# Fitting a minibinder to dihydrofolate reductase

A cleft that combines oily side chains, exposed backbone and a charged rim poses a chemical problem: a binder must fill it while compensating polar groups for the water it displaces. Here the cleft belonged to dihydrofolate reductase from Nitrosocosmicus, and the 66-residue minibinder approached it with an N-terminal loop and two helices. All structures and changes in binding were computed, not measured.

Target sequence: MVKVSVFIGTSLDGFIARENGDIDWLDDANKQVTPGEDFGFKSFLESVDQIIMGRKTFDQVMNFDNWPYNNTKMIVLTSKNIEIPEKLRETVTTSNTSSPEQLIKELSDQSINHIYIDGGIVIQDFLSARLVDEITVTIVPILIGKGKSFTGLLLKDSSLKHLKTTVYNFGFVQIKYKINK

Starting binder: MKFDDEFVNFFLYLFLYQLARLAWEEFQKALKSGSSDPEEIEKLRKKALRYYRQLRRLLKRYRESR

A model of the two together, with the target as the first chain:
Amino acid sequence: MVKVSVFIGTSLDGFIARENGDIDWLDDANKQVTPGEDFGFKSFLESVDQIIMGRKTFDQVMNFDNWPYNNTKMIVLTSKNIEIPEKLRETVTTSNTSSPEQLIKELSDQSINHIYIDGGIVIQDFLSARLVDEITVTIVPILIGKGKSFTGLLLKDSSLKHLKTTVYNFGFVQIKYKINK
Amino acid sequence: MKFDDEFVNFFLYLFLYQLARLAWEEFQKALKSGSSDPEEIEKLRKKALRYYRQLRRLLKRYRESR
């Protein structure tokens, strides 16, 4: 049984970015974060067998000197040929599938147990298809008033079961939910 | 499924922010100690600036403003 997880940060009022996609509002908040604090992201990645990522998000990270995703295998969703840097070719592949459901089935057939999905549109597509099982939200202690929601358009409400809350000294609160199907 | 996604996750931004902060602190410590090799100090400065440049490229306002 494969588990599909989202692991994100939002403002208190539920946004992942400004309407124009900027994340400038994170600068001041991050100054308060203790050096080395990652809100459990490294431990989360250690539990993950497969990452699925949107192409433009991958474009942002592929040339980093330090790769943030360890040796965890990654599929980049793209219809275009992209050149994957040599250092990443053992862990990163591409897929042009049009179906989140089919991709999850293919990975489940390969004995993948835990999938982490990232990318604004990718998260929205998987939520809309009701394929996400677990969501961890780190609430950044700021209100930005308007912006991009991580859910997108949902045709039906999704009820949640609370799993865990972690409160950090500098005002960040992390909440983990199971999404009921 | 659409593939054009300009989302940068908080944790990606935090990852770079922590690297940049640590690199800058290493540079400042070497500069203040006075005992470090000038070539090592310059290497630390370039590393810190490289991380801050990568961090700024995640912010659309800097990319759009040039």
């Amino acid at each position: 049984m494969v588990k599909v997880s989202v692991f994100i940060g939002t403002s208190l009022d539920g946004f992942i970015a400004r309407e124009n996609g900027d994340i400038d509002w994170l600068d001041d908040a991050n100054k308060q974060v203790t050096p080395g604090e990652d809100f459990g992201f490294k431990s989360f990645l250690e539990s993950v067998d497969q990452i699925i990522m949107g192409r433009k998000t991958f474009d942002q990270v592929m040339n980093f000197d330090n790769w943030p995703y360890n040796n965890t295998k990654m599929i980049v969703l793209t219809s275009k040929n992209i050149e994957i840097p040599e250092k990443l070719r053992e862990t990163v592949t591409t897929s042009n599938t049009s179906s989140p459901e089919q991709l999850i089935k293919e990975l489940s057939d390969q004995s993948i147990n835990h999938i982490y999905i990232d990318g604004g549109i990718v998260i929205q597509d998987f939520l809309s298809a009701r394929l996400v099982d677990e969501i961890t939200v780190t609430i950044v202690p700021i209100l930005i008033g308007k912006g991009k929601s991580f859910t997108g358009l949902l045709l039906k409400d999704s009820s949640l079961k609370h799993l865990k809350t972690t409160v950090y000294n500098f005002g960040f609160v992390q909440i983990k939910y199971k999404i009921n199907k | 499924m659409k593939f054009d996604d300009e989302f940068v996750n908080f944790f990606l931004y935090l990852f770079l922010y922590q690297l940049a902060r640590l690199a800058w602190e290493e540079f400042q410590k070497a500069l203040k100690s006075g005992s470090s090799d000038p070539e090592e100090i310059e290497k630390l400065r370039k590393k810190a600036l490289r991380y801050y440049r990568q961090l700024r490229r995640l912010l659309k306002r800097y990319r759009e403003s040039r």

Each trial altered the parent, meaning the best design so far. Replacements always refer to the binder.

## Trial 1

The replacements were p.Asp5Lys, p.Leu14Ile and p.Arg21Gln. Binder Asp5 had hydrogen-bonded to the target backbone at Gly120, and Arg21 at Asn30, Lys31 and Val33, while Leu14 touched target Phe39.

After these changes, the binder was predicted to bind far more loosely, and the parent stayed. No reliable pose emerged, so lost backbone bonds were only a possible cause.

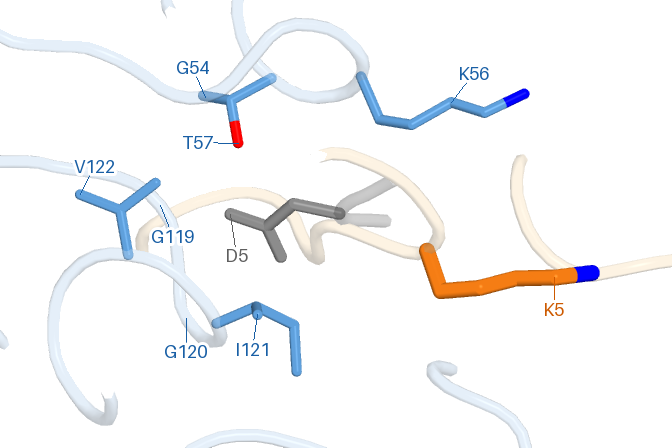
The p.Asp5Lys site, with the old side chain gray, the new one orange and target residues, including Gly119, Gly120 and Ile121, blue. Here and below, any dashes link polar atoms that lie close in one sampled model; a bond that most other predictions lack is treated as absent in the text.

## Trial 2

This trial combined p.Phe3Tyr, p.Asp5Lys, p.Leu14Ile and p.Leu59Lys. The original residues had touched target Leu77, Gly120, Phe39 and Ile23, respectively.

Scoring placed the variant about level with the parent, which was retained. In a shifted pose, binder Tyr3 hydrogen-bonded to target Asp125 and binder Lys59 paired with target Asp27, while binder Lys5 made little contact. Since the replacements at positions 5 and 14 were tolerated here, trial 1 may have suffered from losing binder Arg21, although compensation was also possible.

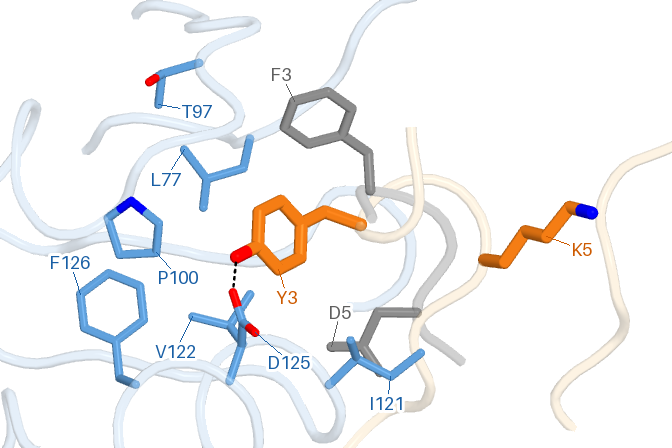
The p.Phe3Tyr and p.Asp5Lys sites with target Leu77, Ile121 and Asp125.

## Trial 3

Here p.Phe3Tyr accompanied p.Gln18Ala and p.Arg50Ser. Binder Phe3 had rested against target Leu77, Gln18 had bonded to the target backbone around Gly36, and Arg50 had formed a salt bridge with target Asp65.

The prediction suggested that this set might leave the binder about equally potent, so the parent remained. The pose shifted as binder Tyr3 again reached target Asp125. Binder Ala18 made a backbone-to-backbone bond with target Gly36, and Ser50 hydrogen-bonded to target Asp65. Gains and losses perhaps cancelled.

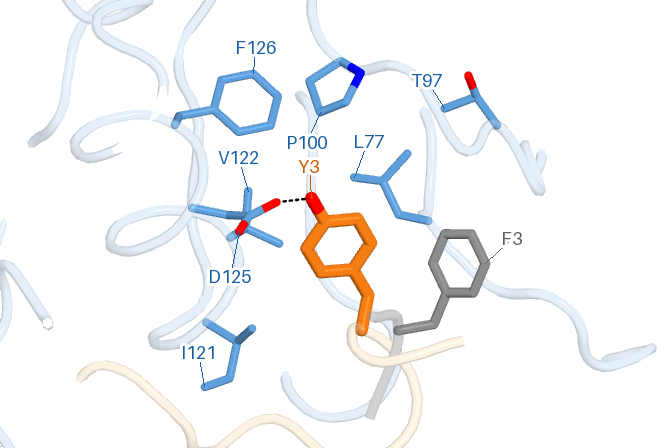
The p.Phe3Tyr site with target Leu77, Val122 and Asp125.

## Trial 4

The replacements were p.Asp4Asn, p.Leu59Phe and p.Arg61Lys. Binder Asp4 had paired with target Arg55 and Leu59 had touched target Ile23, whereas binder Arg61 lacked a steady partner.

Provided these were present, the binder's grip was expected to hold about steady, and they were not adopted. The salt bridge disappeared, while binder Phe59 spread across target Ile23, Asp24 and Asp27. Either that bridge contributed little or new packing offset it.

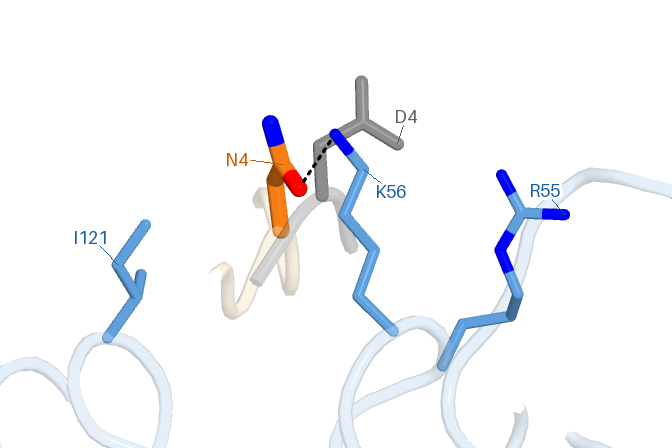
The p.Asp4Asn site with target Arg55, Lys56 and Ile121.

## Trial 5

This trial joined p.Phe3Tyr, p.Asp5Asn and p.Gln54Asn. The old side chains had met target Leu77, Gly120 and Phe64, respectively.

With these replacements, the binder was predicted to rank alongside the parent, which stayed. The pose shifted again, with binder Tyr3 bonding to target Asp125 and Asn54 to the backbone of target Asp65. Binder Asn5 only grazed the target, possibly offsetting those gains.

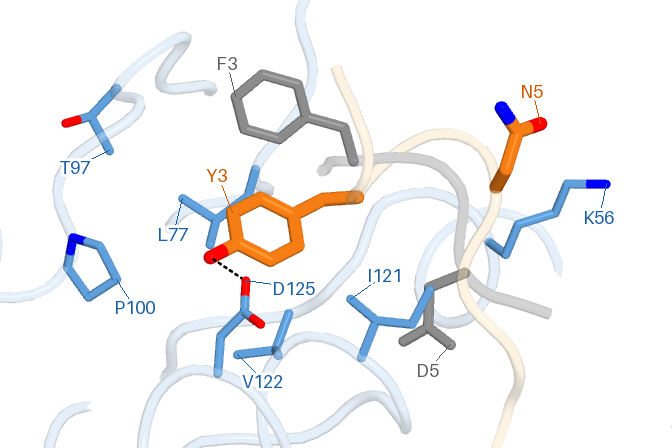
The p.Phe3Tyr and p.Asp5Asn sites with target Lys56, Ile121 and Asp125.

## Trial 6

Next came p.Glu6His, p.Leu14Tyr and p.Arg50Ile. Binder Glu6 and Arg50 had formed salt bridges with target Lys56 and Asp65, respectively, and binder Leu14 had lain against target Val33 and Phe39.

After these changes, modelled binding was looser, and the parent was kept. Binder Tyr14 gained a bond to the backbone of target Glu37, but binder His6 and Ile50 scarcely reached the target. Lost charge pairing or the bulkier tyrosine could have been responsible.

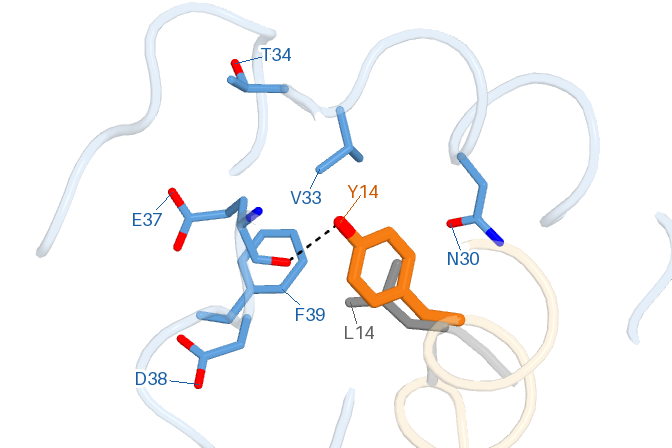
The p.Leu14Tyr site with target Val33, Glu37 and Phe39.

## Trial 7

The set comprised p.Asp5Glu, p.Asn9Gln, p.Leu12Pro and p.Arg57Ala. Binder Asp5 had bonded to target Gly120, and Asn9 to target Phe7 and Asp118. Binder Leu12 had touched target Val61 and Phe64, while Arg57 brushed target Gln60.

Scoring put this design far below the parent, and it was dropped. It could not be placed confidently on the target. Proline, which lacks a backbone amide hydrogen, may have distorted the first helix, or the lengthened loop side chains may have fitted poorly.

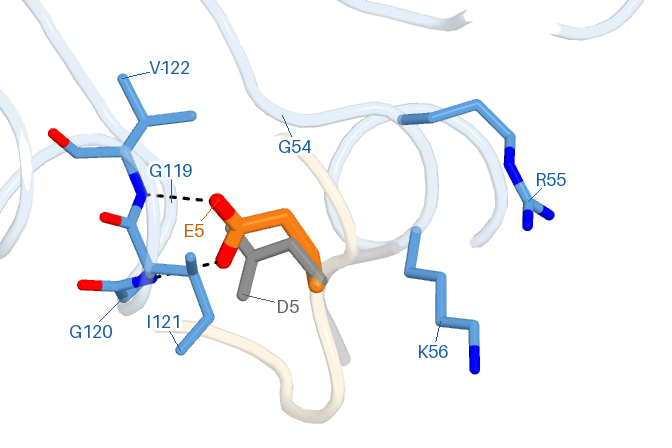
The p.Asp5Glu site with target Gly119, Gly120 and Ile121.

## Trial 8

The replacements were p.Phe3Tyr, p.Glu6Asp, p.Phe15Tyr and p.Gln18Ala. The outgoing residues had contacted target Leu77, Lys56, Pro68 and Gly36, respectively.

Together they were predicted to render the binder more potent, and it became the parent. Binder Asp6 hydrogen-bonded to target Thr57 and the backbone of Gly120 and Ile121. Binder Tyr15 lay against target Asp38 and Phe41, while binder Tyr3 and Ala18 repeated their earlier contacts.

Because that last pair had brought no net gain in trial 3, positions 6 and 15 were the likelier contributors. A short carboxylate can nestle against backbone amides in a glycine-rich segment, which plausibly favored aspartate.

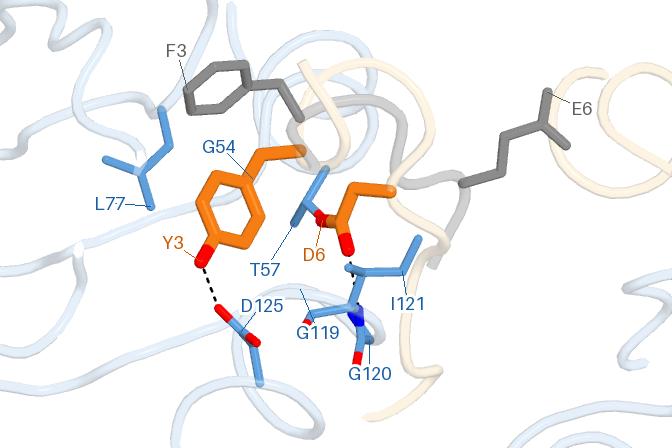
The p.Phe3Tyr and p.Glu6Asp sites with target Thr57, Gly120, Ile121 and Asp125.

## Trial 9

This trial combined p.Val8Leu, p.Arg50Ser and p.Gln54Glu. In the parent, these positions had touched target Gln60, Asp65 and Phe64, respectively.

Provided all were present, the binder's hold was expected to tighten, and they were carried forward. Binder Leu8 met target Thr57. Binder Ser50 and Glu54 both hydrogen-bonded to target Asn66, and the glutamate also engaged the target backbone at Asp65 and Asn66. This network may have outweighed repulsion from target Asp65, although no replacement was tested alone.

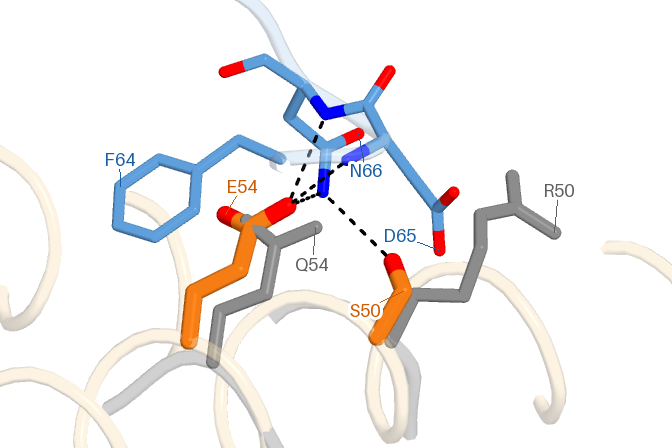
The p.Gln54Glu and p.Arg50Ser sites with target Phe64, Asp65 and Asn66.

## Trial 10

Next came p.Met1Gly, p.Leu14Arg, p.Ala18Gln and p.Leu58Ala. Binder Leu14 had sat against target Leu26 and Phe172, while binder Met1, Ala18 and Leu58 touched target Thr78, Gly36 and Phe64, respectively.

With this set, the binder's predicted rank fell far below that of the parent, which stayed. No dependable complex was obtained. Forcing arginine's charge among nonpolar side chains was a plausible cause, perhaps compounded by lost packing elsewhere.

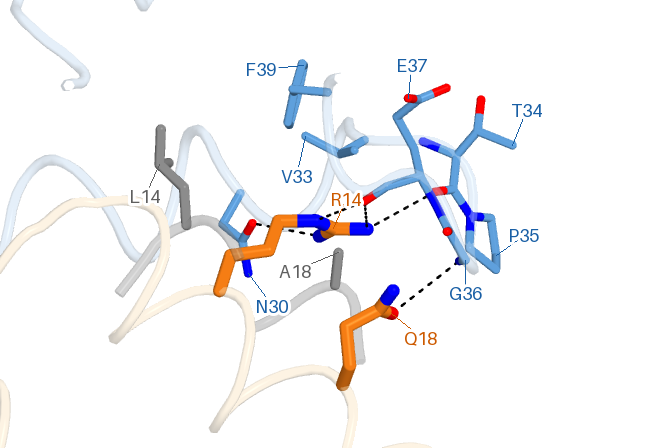
The p.Leu14Arg and p.Ala18Gln sites with target Val33, Gly36 and Phe39.

## Trial 11

The replacements were p.Leu19Tyr, p.Leu22Thr and p.Arg61Glu. Binder Leu19 had grazed target Gly36, Leu22 had covered target Pro35 and Gly36, and Arg61 had touched target Gln60.

After these changes, the binder was predicted to bind more loosely and was set aside. Binder Tyr19 reached target Asp38 and Lys42, Thr22 bonded to target Gly36, and Glu61 still met target Gln60. Losing nonpolar cover over the proline may have mattered, but the contacts gave no clear explanation.

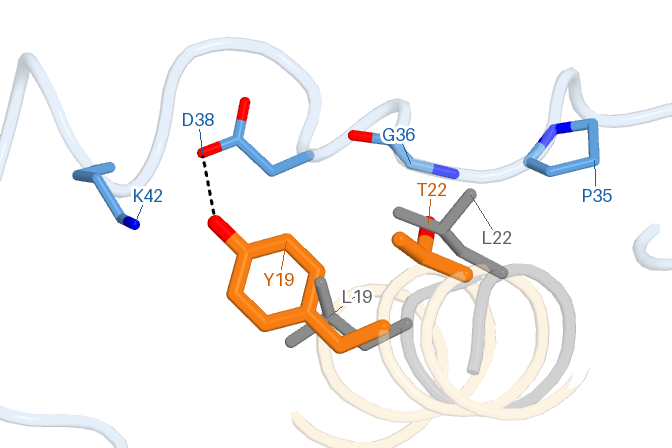
The p.Leu22Thr and p.Leu19Tyr sites with target Pro35, Gly36, Asp38 and Lys42.

## Trial 12

This trial joined p.Asp4Asn, p.Phe10His, p.Tyr15Phe and p.Leu22Met. Binder Phe10 had occupied a pocket lined by target Ile16, Ile23, Trp25 and Leu26. Binder Asp4, Tyr15 and Leu22 had contacted target Arg55, Phe41 and Pro35, respectively.

Scoring placed the variant below the parent, which was retained. Binder His10 added bonds to the target backbone at Gly9 and Thr10, and binder Phe15 and Met22 kept similar packing. Binder Asn4 lost the salt bridge, but that had been tolerated in trial 4, so the cause remained unclear.

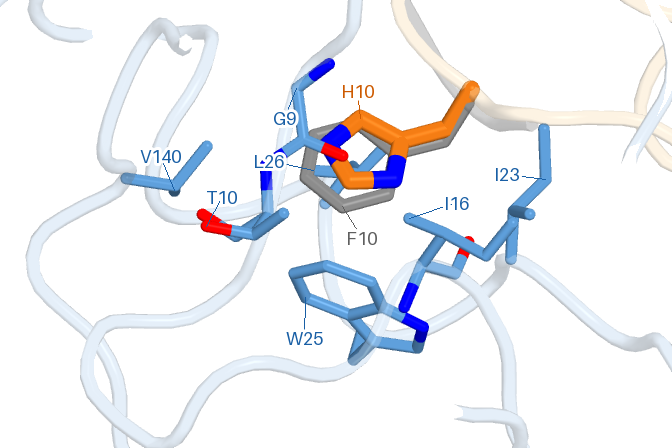
The p.Phe10His site with target Gly9, Thr10 and Trp25.

## Trial 13

The set comprised p.Phe10Glu, p.Leu22Phe and p.Glu25Asn. Binder Phe10 had filled the same pocket, while binder Leu22 and Glu25 lay against target Pro35.

Modelling suggested that these might leave the binder about as potent as the parent, which stayed. Binder Glu10 kept most pocket contacts and bonded to the backbone of target Thr10. Binder Phe22 still covered target Pro35, which Asn25 only brushed. The pocket apparently tolerated a polar occupant, so polarity alone seemed unlikely to explain trial 12.

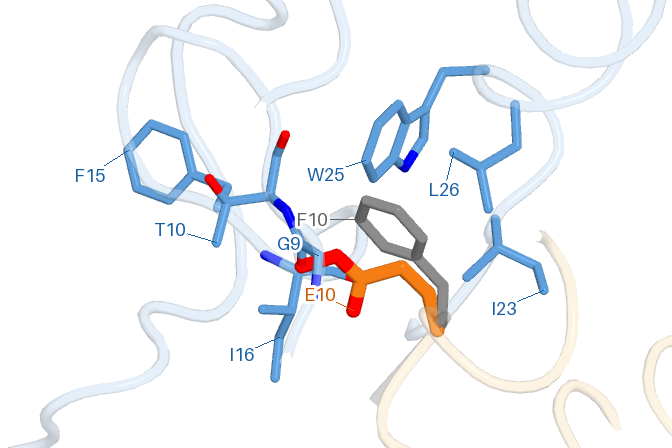
The p.Phe10Glu site with target Thr10, Ile16 and Leu26.

## Trial 14

Here p.Met1Leu accompanied p.Asp4Asn and p.Leu59Met. The old residues had contacted target Asn96, Arg55 and Ile23, respectively.

Provided these were present, the computed grip held about steady, and the parent remained. Binder Leu1 and Asn4 lost those partners but stayed on target Thr78 and Ser79, while binder Met59 still touched target Ile23. The retained contacts may have made the salt bridge to target Arg55 dispensable.

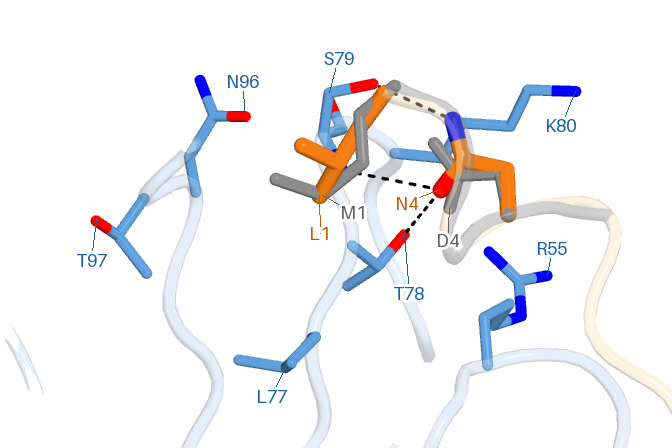
The p.Asp4Asn and p.Met1Leu sites with target Arg55, Thr78, Ser79 and Asn96.

## Trial 15

The replacements were p.Phe11His, p.Ala18Val and p.Leu59Ile. Binder Phe11 had nestled among target Phe7, Ile8, Phe39 and Phe41. Binder Ala18 had bonded to target Gly36, and Leu59 had touched target Ile23.

With these changes, the binder was predicted to rank far below the parent and was discarded. Binder His11 lost target Phe39, binder Val18 lost the backbone bond, and Ile59 made only glancing contact. Histidine may have suited the aromatic cluster poorly, and branched valine may have hindered close backbone approach.

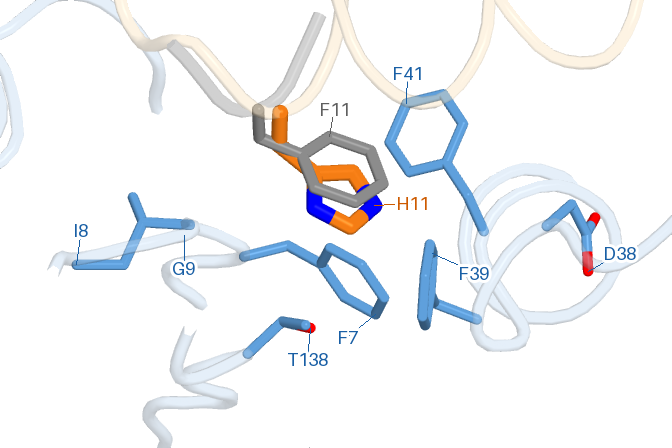
The p.Phe11His site with target Phe7, Phe39 and Phe41.

## Trial 16

Next came p.Phe7Glu, p.Phe11Leu and p.Ala18Ser. Binder Phe7 had lain against target Ile16 and Ile121, with binder Phe11 in the aromatic cluster and Ala18 beside target Gly36.

After these replacements, predicted binding loosened, and the parent was kept. Binder Glu7 paired with target Lys148, Ser18 added bonds to the target backbone, and binder Leu11 exchanged target Phe41 for Thr138. The new polar contacts apparently did not repay the lost aromatic packing.

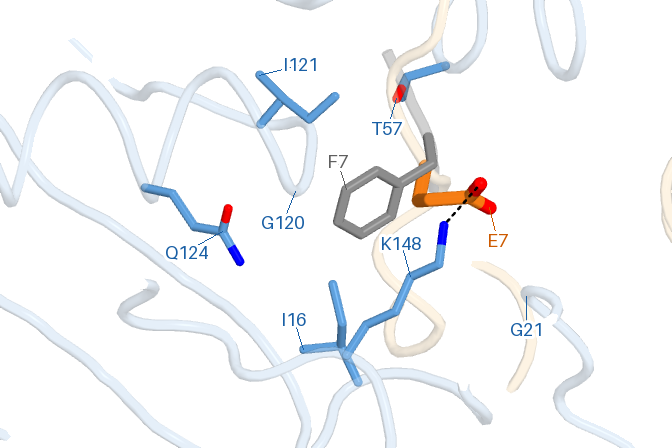
The p.Phe7Glu site with target Ile16, Ile121 and Lys148.

## Trial 17

This trial combined p.Phe10Leu, p.Leu14Ile and p.Arg61Ala. Binder Phe10 had reached target Val140 in its pocket, Leu14 had touched target Leu26 and Phe172, and Arg61 had met target Gln60.

The set was predicted to render the binder more potent and was carried forward. Binder Leu10 kept the pocket contacts except target Val140, Ile14 added target Phe39, and Ala61 still touched target Gln60. Positions 10 and 14, a helical turn apart, may have fitted better together, though no single replacement could be credited.

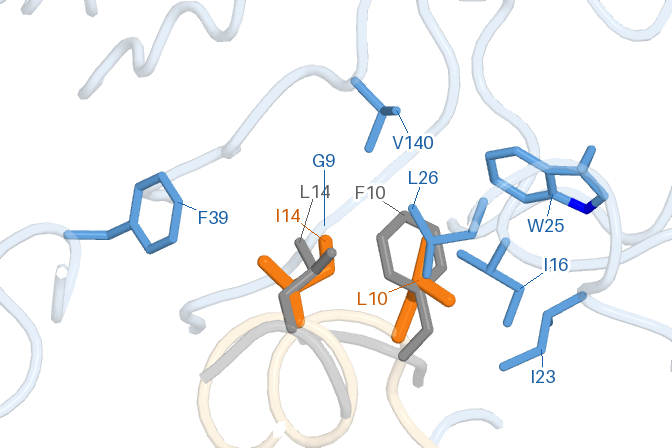
The p.Phe10Leu and p.Leu14Ile sites with target Ile23, Leu26 and Phe39.

## What this target wanted

The best design came from trial 17 and was predicted to bind far better than the start. It carried p.Phe3Tyr, p.Glu6Asp, p.Val8Leu, p.Phe10Leu, p.Leu14Ile, p.Phe15Tyr, p.Gln18Ala, p.Arg50Ser, p.Gln54Glu and p.Arg61Ala.

Final binder: MKYDDDFLNLFLYIYLYALARLAWEEFQKALKSGSSDPEEIEKLRKKALSYYRELRRLLKAYRESR

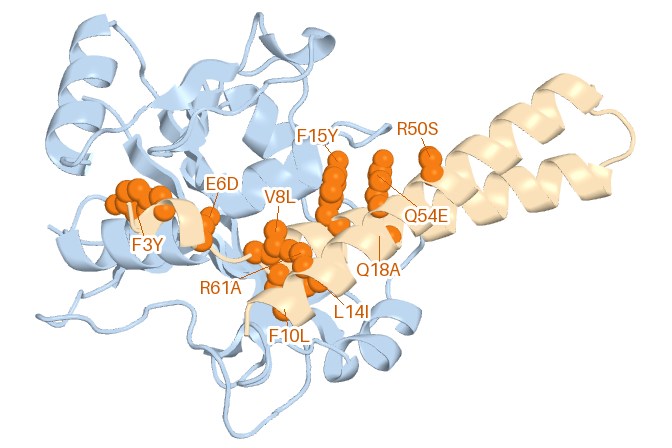
The final complex, with the target pale blue, the binder pale orange and side chains differing from the start as orange spheres.

Because replacements came in groups, individual preferences remained inferences. In the binder's loop, the predictions favored tyrosine at position 3 facing target Asp125, a short carboxylate at 6 against the glycine-rich backbone, and an aromatic ring at 7.

Along the binder's first helix, they favored phenylalanine at 11, aliphatic side chains at 10 and 14, and tyrosine at 15, although position 10 also tolerated glutamate. Alanine at 18, arginine at 21 and a nonpolar residue at 22 suited the target loop around Pro35. On the second helix, serine at 50 and glutamate at 54 supplied hydrogen bonds around target Asn66.

The predictions disfavored sets containing proline at binder position 12, arginine or tyrosine at 14, or glutamine at 21, and those that gave up phenylalanine at 7 or 11. Extra hydrogen bonds alone were no assurance of tighter predicted binding.